Interviewer: What surface does this nanobody cover on its target, the tRNA_anti-like protein from Burkholderia?

The target is: MSEPALSVTASQLFAAYEKNEVAADQQYKGKSLLVSGTVQSIDKDAFDNIVIQLRTSNEFMPVHAYLASGNEAVAASLDKGQKVKWVCEGEGRLIGSPMLRECVPNA

The starting binder is: QLQLVESGGGLVQAGGSLRLSCTASGSANTMGWFRQGPGKEREFVAVIYLVNGSTYYVDSVKGRFTISRDNAKNTLYLQMNSLKSEDTAVYYCAAFRVRGRDFNEYWGKGTRVTVSS

Modelled complex:
């Protein structure tokens, strides 16, 4: 992506969607985001996607950050509680949680 | 393409129970229930994150509704107890799937729940 990444924390993203989903979509959805957050879990789903859940103020509503294909080694090196900073694309709030896709380590 | 088929809706008296089912034609990352009451916008009811089994509910249904999933059958359930007239709505199953770079939402056609007083 050629646009500068917008900086946001996982907690800020969650709070923005809780406050006003329409405004949050205008600000974040489809945008390149430099996302900072604390790892809550490192999971692999039934489709072999690597999903990193980033802590928010609600432990049941973490931000779901899907790593871009080919970043399995990055995921394998992560620990719960680790702070990360990744470039992701905002995907809106889907089925209750803010979603990020195509996340890669910040270059 | 993921297909979602809801069932289990019907007419029930206040205080009663119903169990909704949603059968999916394949696997999903996240599944949930939404509802749309008469003259209202569609609202979130409950979600289950299939990667780790976490669940979340809108406050108005906490303690009364339970979302669950049978992974082997690709079937999502919503157990609705202590039903109130305010729960009258068309209930929609929704699923979210990630395949590579594709993020896709899928919706069922809905199943009608009517709670009479």
């Amino acid at each position: 992506m050629s646009e500068p990444a917008l900086s946001v924390t996982a907690s800020q993203l969650f709070a923005a969607y809780e406050k006003n989903e329409v405004a949050a979509d205008q600000q974040y959805k489809g945008k390149s985001l430099l996302v900072s957050g604390t790892v809550q879990s490192i999971d692999k789903d039934a489709f072999d996607n690597i999903v990193i859940q980033l802590r928010t103020s609600n432990e049941f509503m973490p931000v779901h950050a899907y790593l871009a294909s080919g970043n399995e080694a990055v995921a394998a090196s992560l620990d719960k509680g680790q702070k990360v900073k990744w470039v992701c694309e905002g995907e809106g709030r889907l089925i209750g949680s803010p979603m990020l896709r195509e996340c890669v380590p910040n270059a | 393409q993921l297909q979602l088929v809801e069932s289990g809706g019907g007419l029930v008296q206040a205080g009663g129970s119903l169990r909704l089912s949603c059968t999916a034609s394949g696997s999903a990352n996240t599944m949930g229930w939404f509802r749309q009451g008469p003259g209202k916008e569609r609202e979130f009811v409950a979600v289950i994150y299939l990667v780790n089994g976490s669940t979340y509910y809108v406050d108005s249904v906490k303690g009364r509704f339970t979302i669950s999933r049978d992974n082997a059958k690709n079937t999502l359930y919503l157990q609705m107890n202590s039903l109130k007239s305010e729960d009258t709505a068309v209930y929609y199953c929704a699923a979210f799937r990630v395949r590579g770079r594709d993020f896709n939402e899928y919706w069922g056609k809905g199943t009608r729940v009517t709670v009479s007083s």

Designer: It covers several strands and neighbouring loops, where hydrophobic side chains lie among polar and charged ones. All structures and binding outcomes here are computed predictions, not measurements.

Interviewer: Each trial alters the best binder so far, the parent sequence. What do arginine in place of Tyr49 and leucine in place of both Phe96 and Glu105 do to affinity?

Designer: They raise predicted affinity greatly, giving a new parent sequence. Arg49 trades tyrosine's hydrogen bonds to target Ser97 and the Ile95 backbone for bonds to His64 and the Phe60 backbone. Leu96 keeps target Leu94 and Met99 but loses Ile95, while position 105 shifts from Leu94 to Ile95. Removing a charge beside that hydrophobic patch may help, though no replacement earns the credit alone.

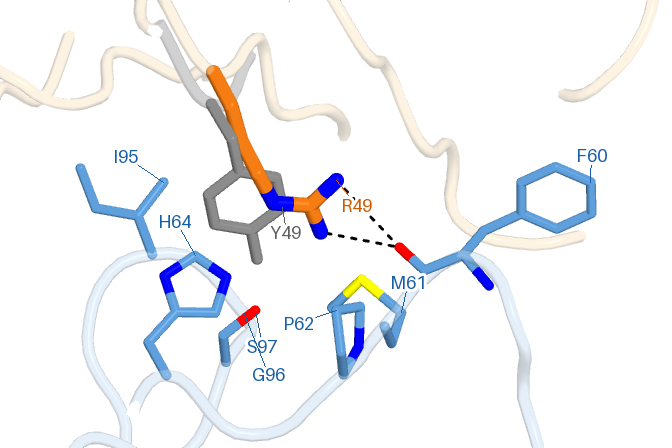
Arginine (orange) in place of Tyr49 (gray), with target Phe60, His64, Ile95 and Ser97 (blue). The close-ups each come from a single predicted structure, whose polar contacts are dashed; the text counts only contacts that most of the models share.

Interviewer: Is binding better with methionine in place of Thr30 and aspartate in place of Arg101, or not?

Designer: Not better; it is predicted to be about unchanged, so the parent sequence stays. Met30 keeps target Ile95 and adds His64 and Met99. Asp101 swaps a salt bridge with target Glu102 for one with target Arg101, but sits near Glu102's like charge. Gains and costs may cancel.

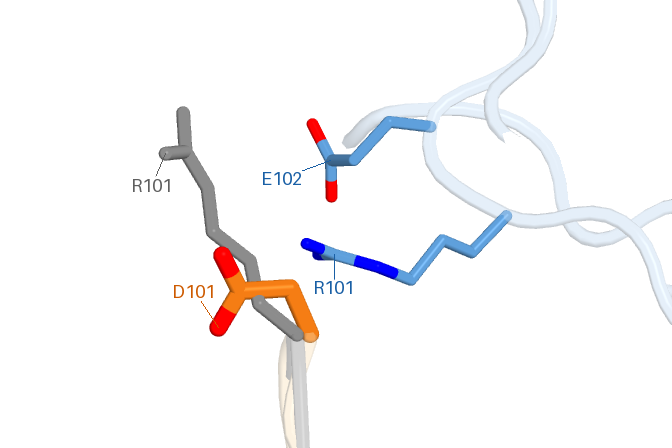
Aspartate in place of binder Arg101, with target Arg101 and Glu102.

Interviewer: Would serine in place of Ala28, glutamate in place of Leu96 and lysine in place of Phe103 tighten or loosen the grip?

Designer: Loosen it sharply, by prediction, leaving no reliable bound arrangement. In the parent sequence, Ala28 only grazes target Phe47, but Leu96 and Phe103 both rest against target Leu94. Charges probably suit that hydrophobic setting poorly.

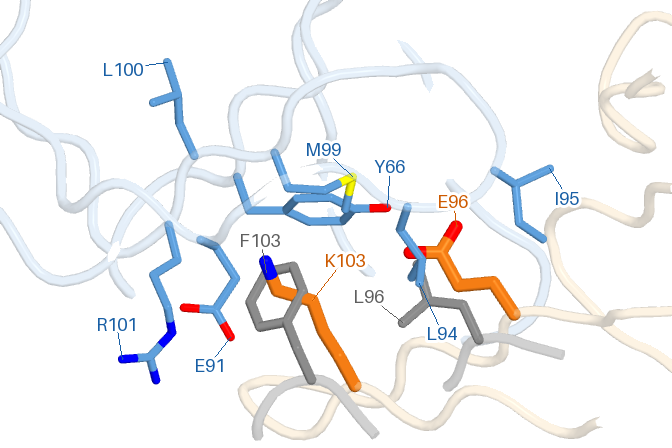
Lysine in place of Phe103 and glutamate in place of Leu96, with target Tyr66, Leu94 and Met99.

Interviewer: What is your verdict on asparagine in place of Ser27 and valine in place of Tyr56: help, hindrance or neither?

Designer: A large predicted hindrance. Position 27 still only skims the target. Valine retains tyrosine's contacts with target Phe60 and Met61 but loses Asn58, hydrogen bond included, and binder Phe44 leaves target Ile95. Valine's shorter reach may contribute.

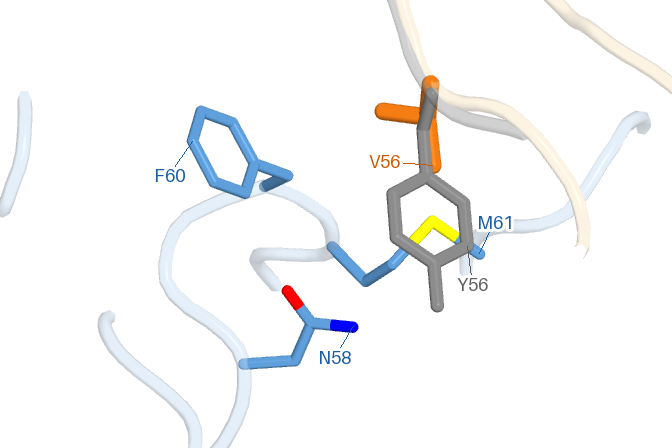
Valine in place of Tyr56, with target Asn58, Phe60 and Met61.

Interviewer: What happens to affinity with asparagine in place of Arg97 and tyrosine in place of Phe103?

Designer: Predicted affinity falls steeply, and the binder cannot be placed with confidence. Arg97 hardly meets target Phe47, whereas Phe103 nestles among target Tyr66, Glu91, Leu94 and Arg101. An added hydroxyl might not fit there, or Arg97 might support its own loop.

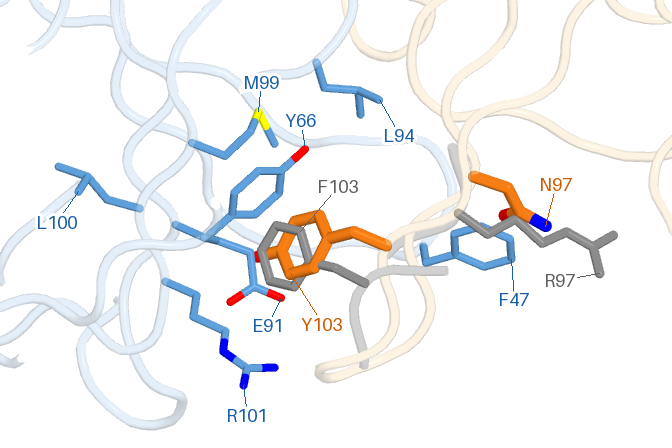
Tyrosine in place of Phe103 and asparagine in place of Arg97, with target Phe47, Tyr66 and Glu91.

Interviewer: Is binding better with lysine in place of Arg49 and aspartate in place of Tyr56?

Designer: No, it is predicted to be far worse, with no dependable complex. Lysine keeps the charge but lacks the branched tip that lets arginine bond to target Phe60 and His64. Aspartate removes the ring lying against target Phe60 and Met61. Either loss could matter.

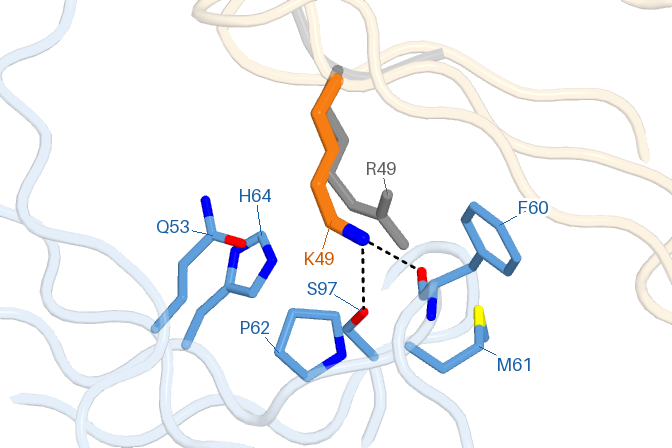
Lysine in place of Arg49, with target Phe60, His64 and Ser97.

Interviewer: Would glycine in place of Asn29 and leucine in place of Val98 tighten or loosen the hold?

Designer: Loosen it greatly in the prediction, which finds no convincing placement. Asn29 hydrogen-bonds to target Asp45 and touches Phe47, and glycine has no side chain to offer them. Val98 meets target Tyr66 and bonds through its backbone to target Asn49, a fit that the larger leucine might disturb.

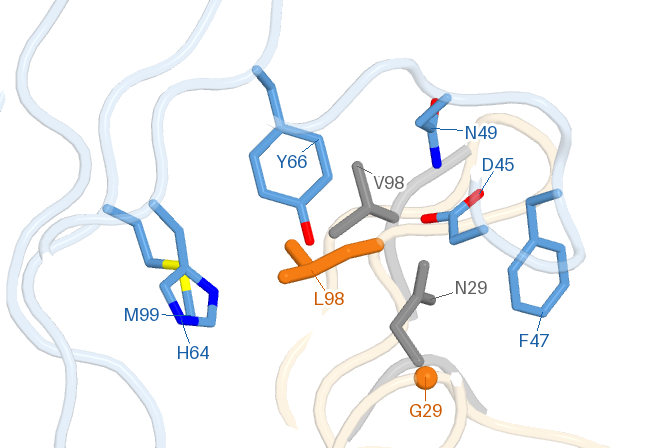
Leucine in place of Val98 and glycine in place of Asn29, overlaid on the parent sequence's pose, with target Asp45, Asn49 and Tyr66.

Interviewer: Your verdict on phenylalanine in place of Leu50 and isoleucine in place of Arg99?

Designer: A help to predicted binding, and both join the parent sequence. Position 50 has no lasting target contact either way. Ile99 lies against target Phe47, as arginine does, and binder Arg97 now settles there too. A hydrophobic neighbour may suit that ring, though the two replacements cannot be separated.

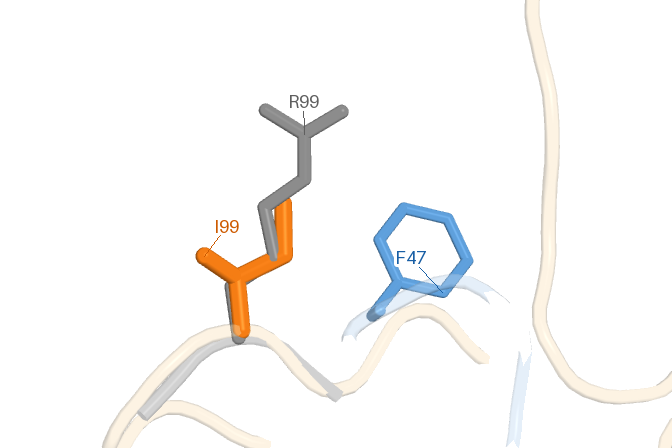
Isoleucine in place of Arg99, with target Phe47.

Interviewer: What do tyrosine in place of Arg49, isoleucine in place of Val51 and asparagine in place of Gly100 do to affinity?

Designer: They lower predicted affinity. Tyrosine keeps target His64 and Ser97 but loses the Phe60 backbone bond, a plausible cost. Ile51 keeps target Asp43 and Asp45 and adds the target's Lys44 and Val51, while position 100 loses a faint contact with target Asn49. Touching more residues is no guarantee of improvement.

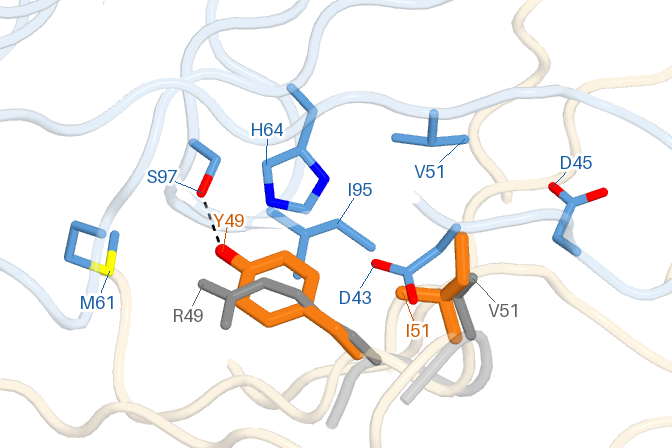
Tyrosine in place of Arg49 and isoleucine in place of binder Val51, with target Asp43, Asp45 and His64.

Interviewer: Does binding improve with aspartate in place of Ser27, arginine in place of Tyr56 and leucine in place of Phe103?

Designer: No, computed binding is much worse, and the binder's position becomes uncertain. Ser27 is peripheral, but Tyr56 bonds to target Asn58, and Phe103 spans a patch including target Tyr66, Leu94 and Met99. Losing both rings probably removes important packing.

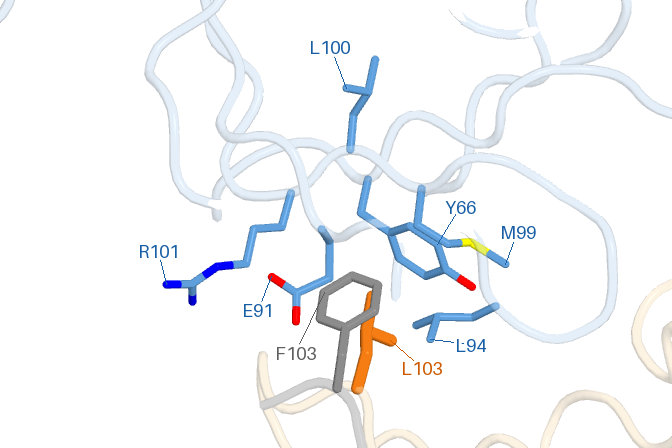
Leucine in place of Phe103, overlaid on the parent sequence's pose, with target Tyr66, Leu94 and Met99.

Interviewer: Would glutamine in place of Asn29 and tryptophan in place of Ala94 tighten or loosen the grip?

Designer: Loosen the modelled grip considerably. Glutamine preserves the bond to target Asp45, and tryptophan reaches target Leu94 as well as Ile95. However, binder Thr30 loses target Ile95, Leu96 loses target Met99, and Tyr56 loses its bond to target Asn58. The bulky ring may displace its neighbours.

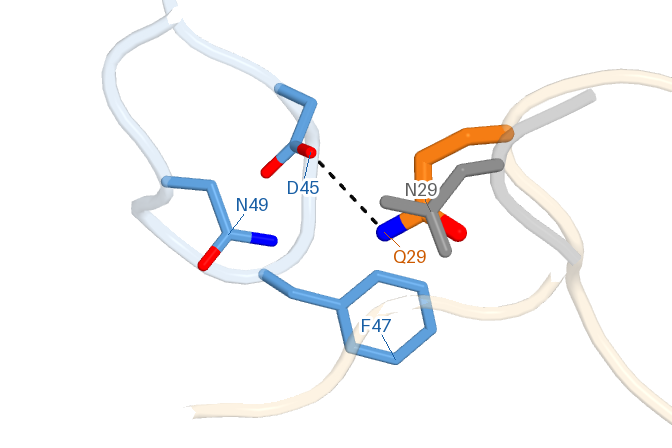
Glutamine in place of Asn29, with target Asp45 and Phe47.

Interviewer: Help, hindrance or neither: tyrosine in place of Arg49, phenylalanine in place of Tyr56 and aspartate in place of Gly100?

Designer: A predicted hindrance. Position 49 switches its hydrogen bond from the backbone of target Phe60 to that of Ile95. Phe56 keeps target Phe60 and Met61 but, lacking a hydroxyl, drops the Asn58 bond, and Asp100 finds no stable partner. The lost bonds may outweigh the new ones, which include binder Asn52 to target Gln53.

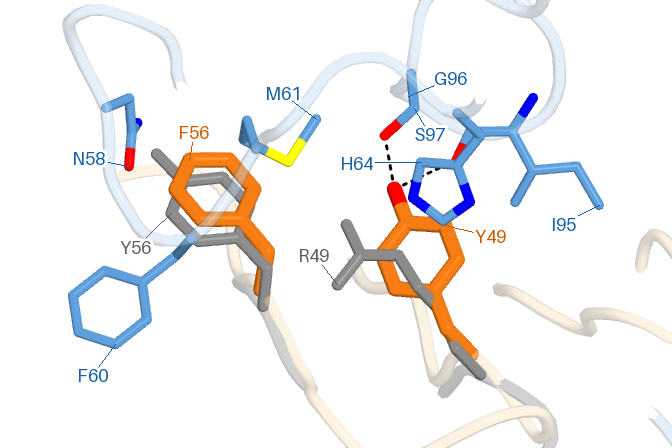
Tyrosine in place of Arg49 and phenylalanine in place of Tyr56, with target Asn58, Phe60 and Ile95.

Interviewer: How does affinity respond to isoleucine in place of Ser27, methionine in place of Val98 and tyrosine in place of Arg101?

Designer: It is expected to drop sharply, and no trustworthy complex emerges. Tyrosine cannot reproduce binder Arg101's salt bridge with target Glu102, and methionine may fit against target Tyr66 less well than valine. Ser27 has little contact to lose.

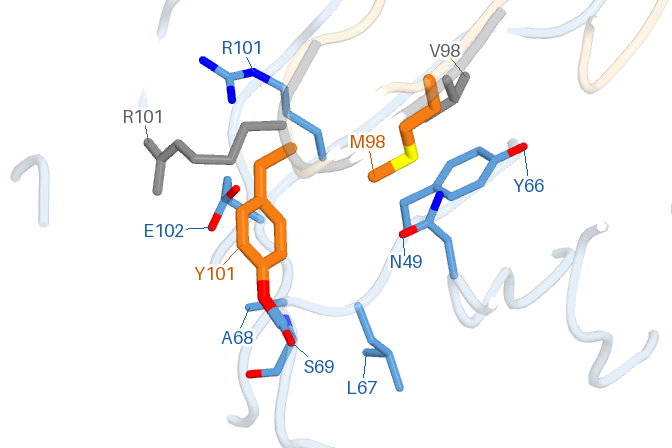
Tyrosine in place of binder Arg101 and methionine in place of Val98, with target Asn49, Tyr66 and Glu102.

Interviewer: Is binding better with asparagine in place of Arg49, glycine in place of Leu96 and isoleucine in place of Leu105?

Designer: No, predicted binding is far worse, without a credible placement. Asparagine is probably too short for arginine's hydrogen bonds, glycine removes the side chain covering target Leu94 and Met99, and isoleucine presents a different shape to target Ile95.

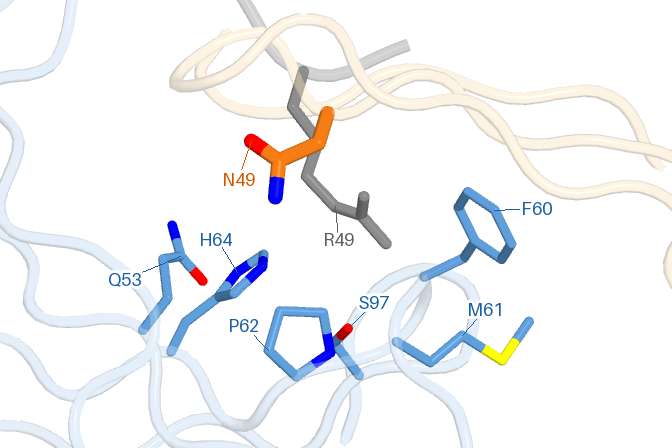
Asparagine in place of Arg49, with target Phe60, His64 and Ser97.

Interviewer: Would isoleucine in place of Thr30 and aspartate in place of Gly53 tighten or loosen the hold?

Designer: Tighten it, by prediction, so both enter the parent sequence. Position 30 touches target Ile95 before and after, and position 53 has no consistent partner, so the contacts don't explain the gain. Exchanging a hydroxyl for hydrocarbon beside Ile95 is one possible reason.

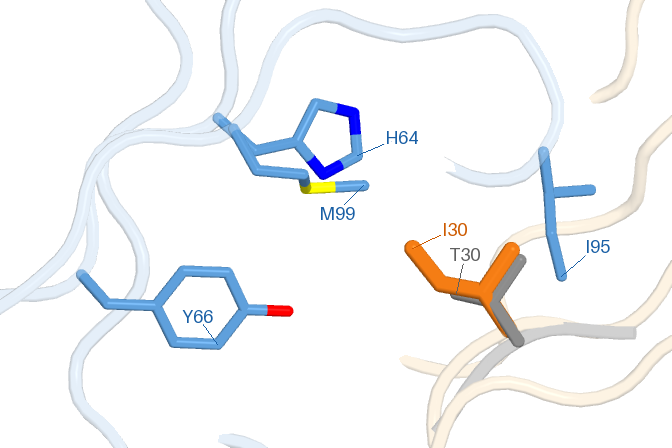
Isoleucine in place of Thr30, with target Ile95 and Met99.

Interviewer: Your verdict on tryptophan in place of Val47 and isoleucine in place of Arg49?

Designer: A major hindrance to predicted binding. Tryptophan extends beyond target Ile95 to Met61, His64 and Ser97, but Ile49 merely touches His64, without arginine's hydrogen bonds. Binder Phe44 and Ala94 lose target Ile95, and Tyr56 loses its bond to target Asn58. Crowding and lost polar contacts may both contribute.

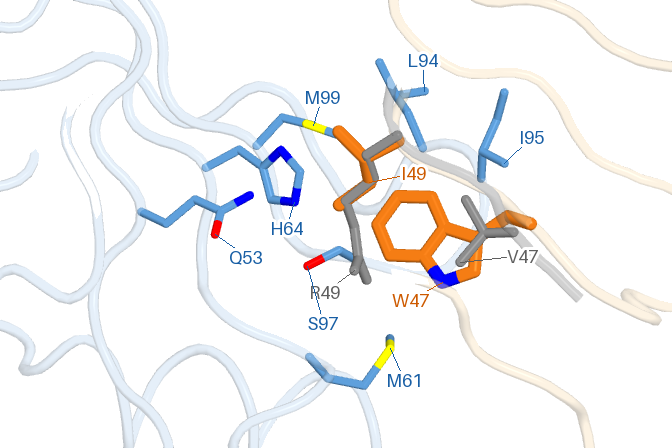
Isoleucine in place of Arg49 and tryptophan in place of Val47, with target Met61, His64 and Ile95.

Interviewer: Which design comes out best?

Designer: The one carrying Ile30, Arg49, Phe50, Asp53, Leu96, Ile99 and Leu105. It is predicted to bind far better than the start, with a confidently modelled interface.

Its sequence is: QLQLVESGGGLVQAGGSLRLSCTASGSANIMGWFRQGPGKEREFVAVIRFVNDSTYYVDSVKGRFTISRDNAKNTLYLQMNSLKSEDTAVYYCAALRVIGRDFNLYWGKGTRVTVSS

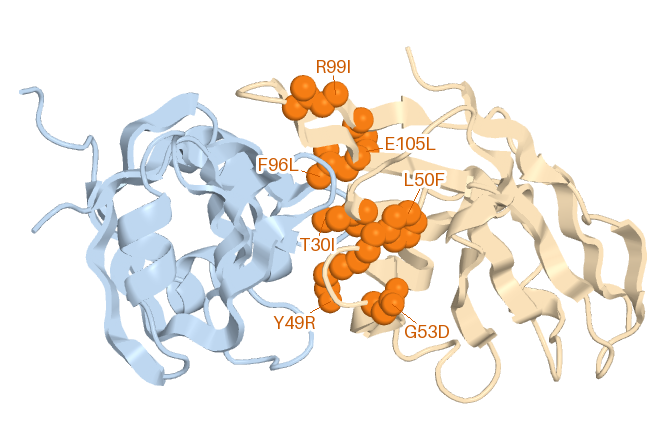
The final complex, with the target pale blue, the binder pale orange and changed side chains as orange spheres.

Interviewer: What does this target want from a binder?

Designer: The predictions favor hydrophobic cover for target Leu94, Ile95 and Met99, supplied by binder Ile30, Phe34, Phe44, Val47, Ala94, Leu96, Phe103 and Leu105, with Ile99 against target Phe47 and Val98 against target Tyr66. Around this they favor specific polar partners: Arg49 for target His64, Ser97 and the Phe60 backbone, Tyr56 for target Asn58, Asn29 for target Asp45, and a salt-bridging residue at binder position 101.

They disfavor charge at binder positions 96 and 103, tryptophan at 47 or 94, and even conservative substitutes for Arg49, Tyr56 or Phe103. Because every trial combines replacements, each preference remains an inference.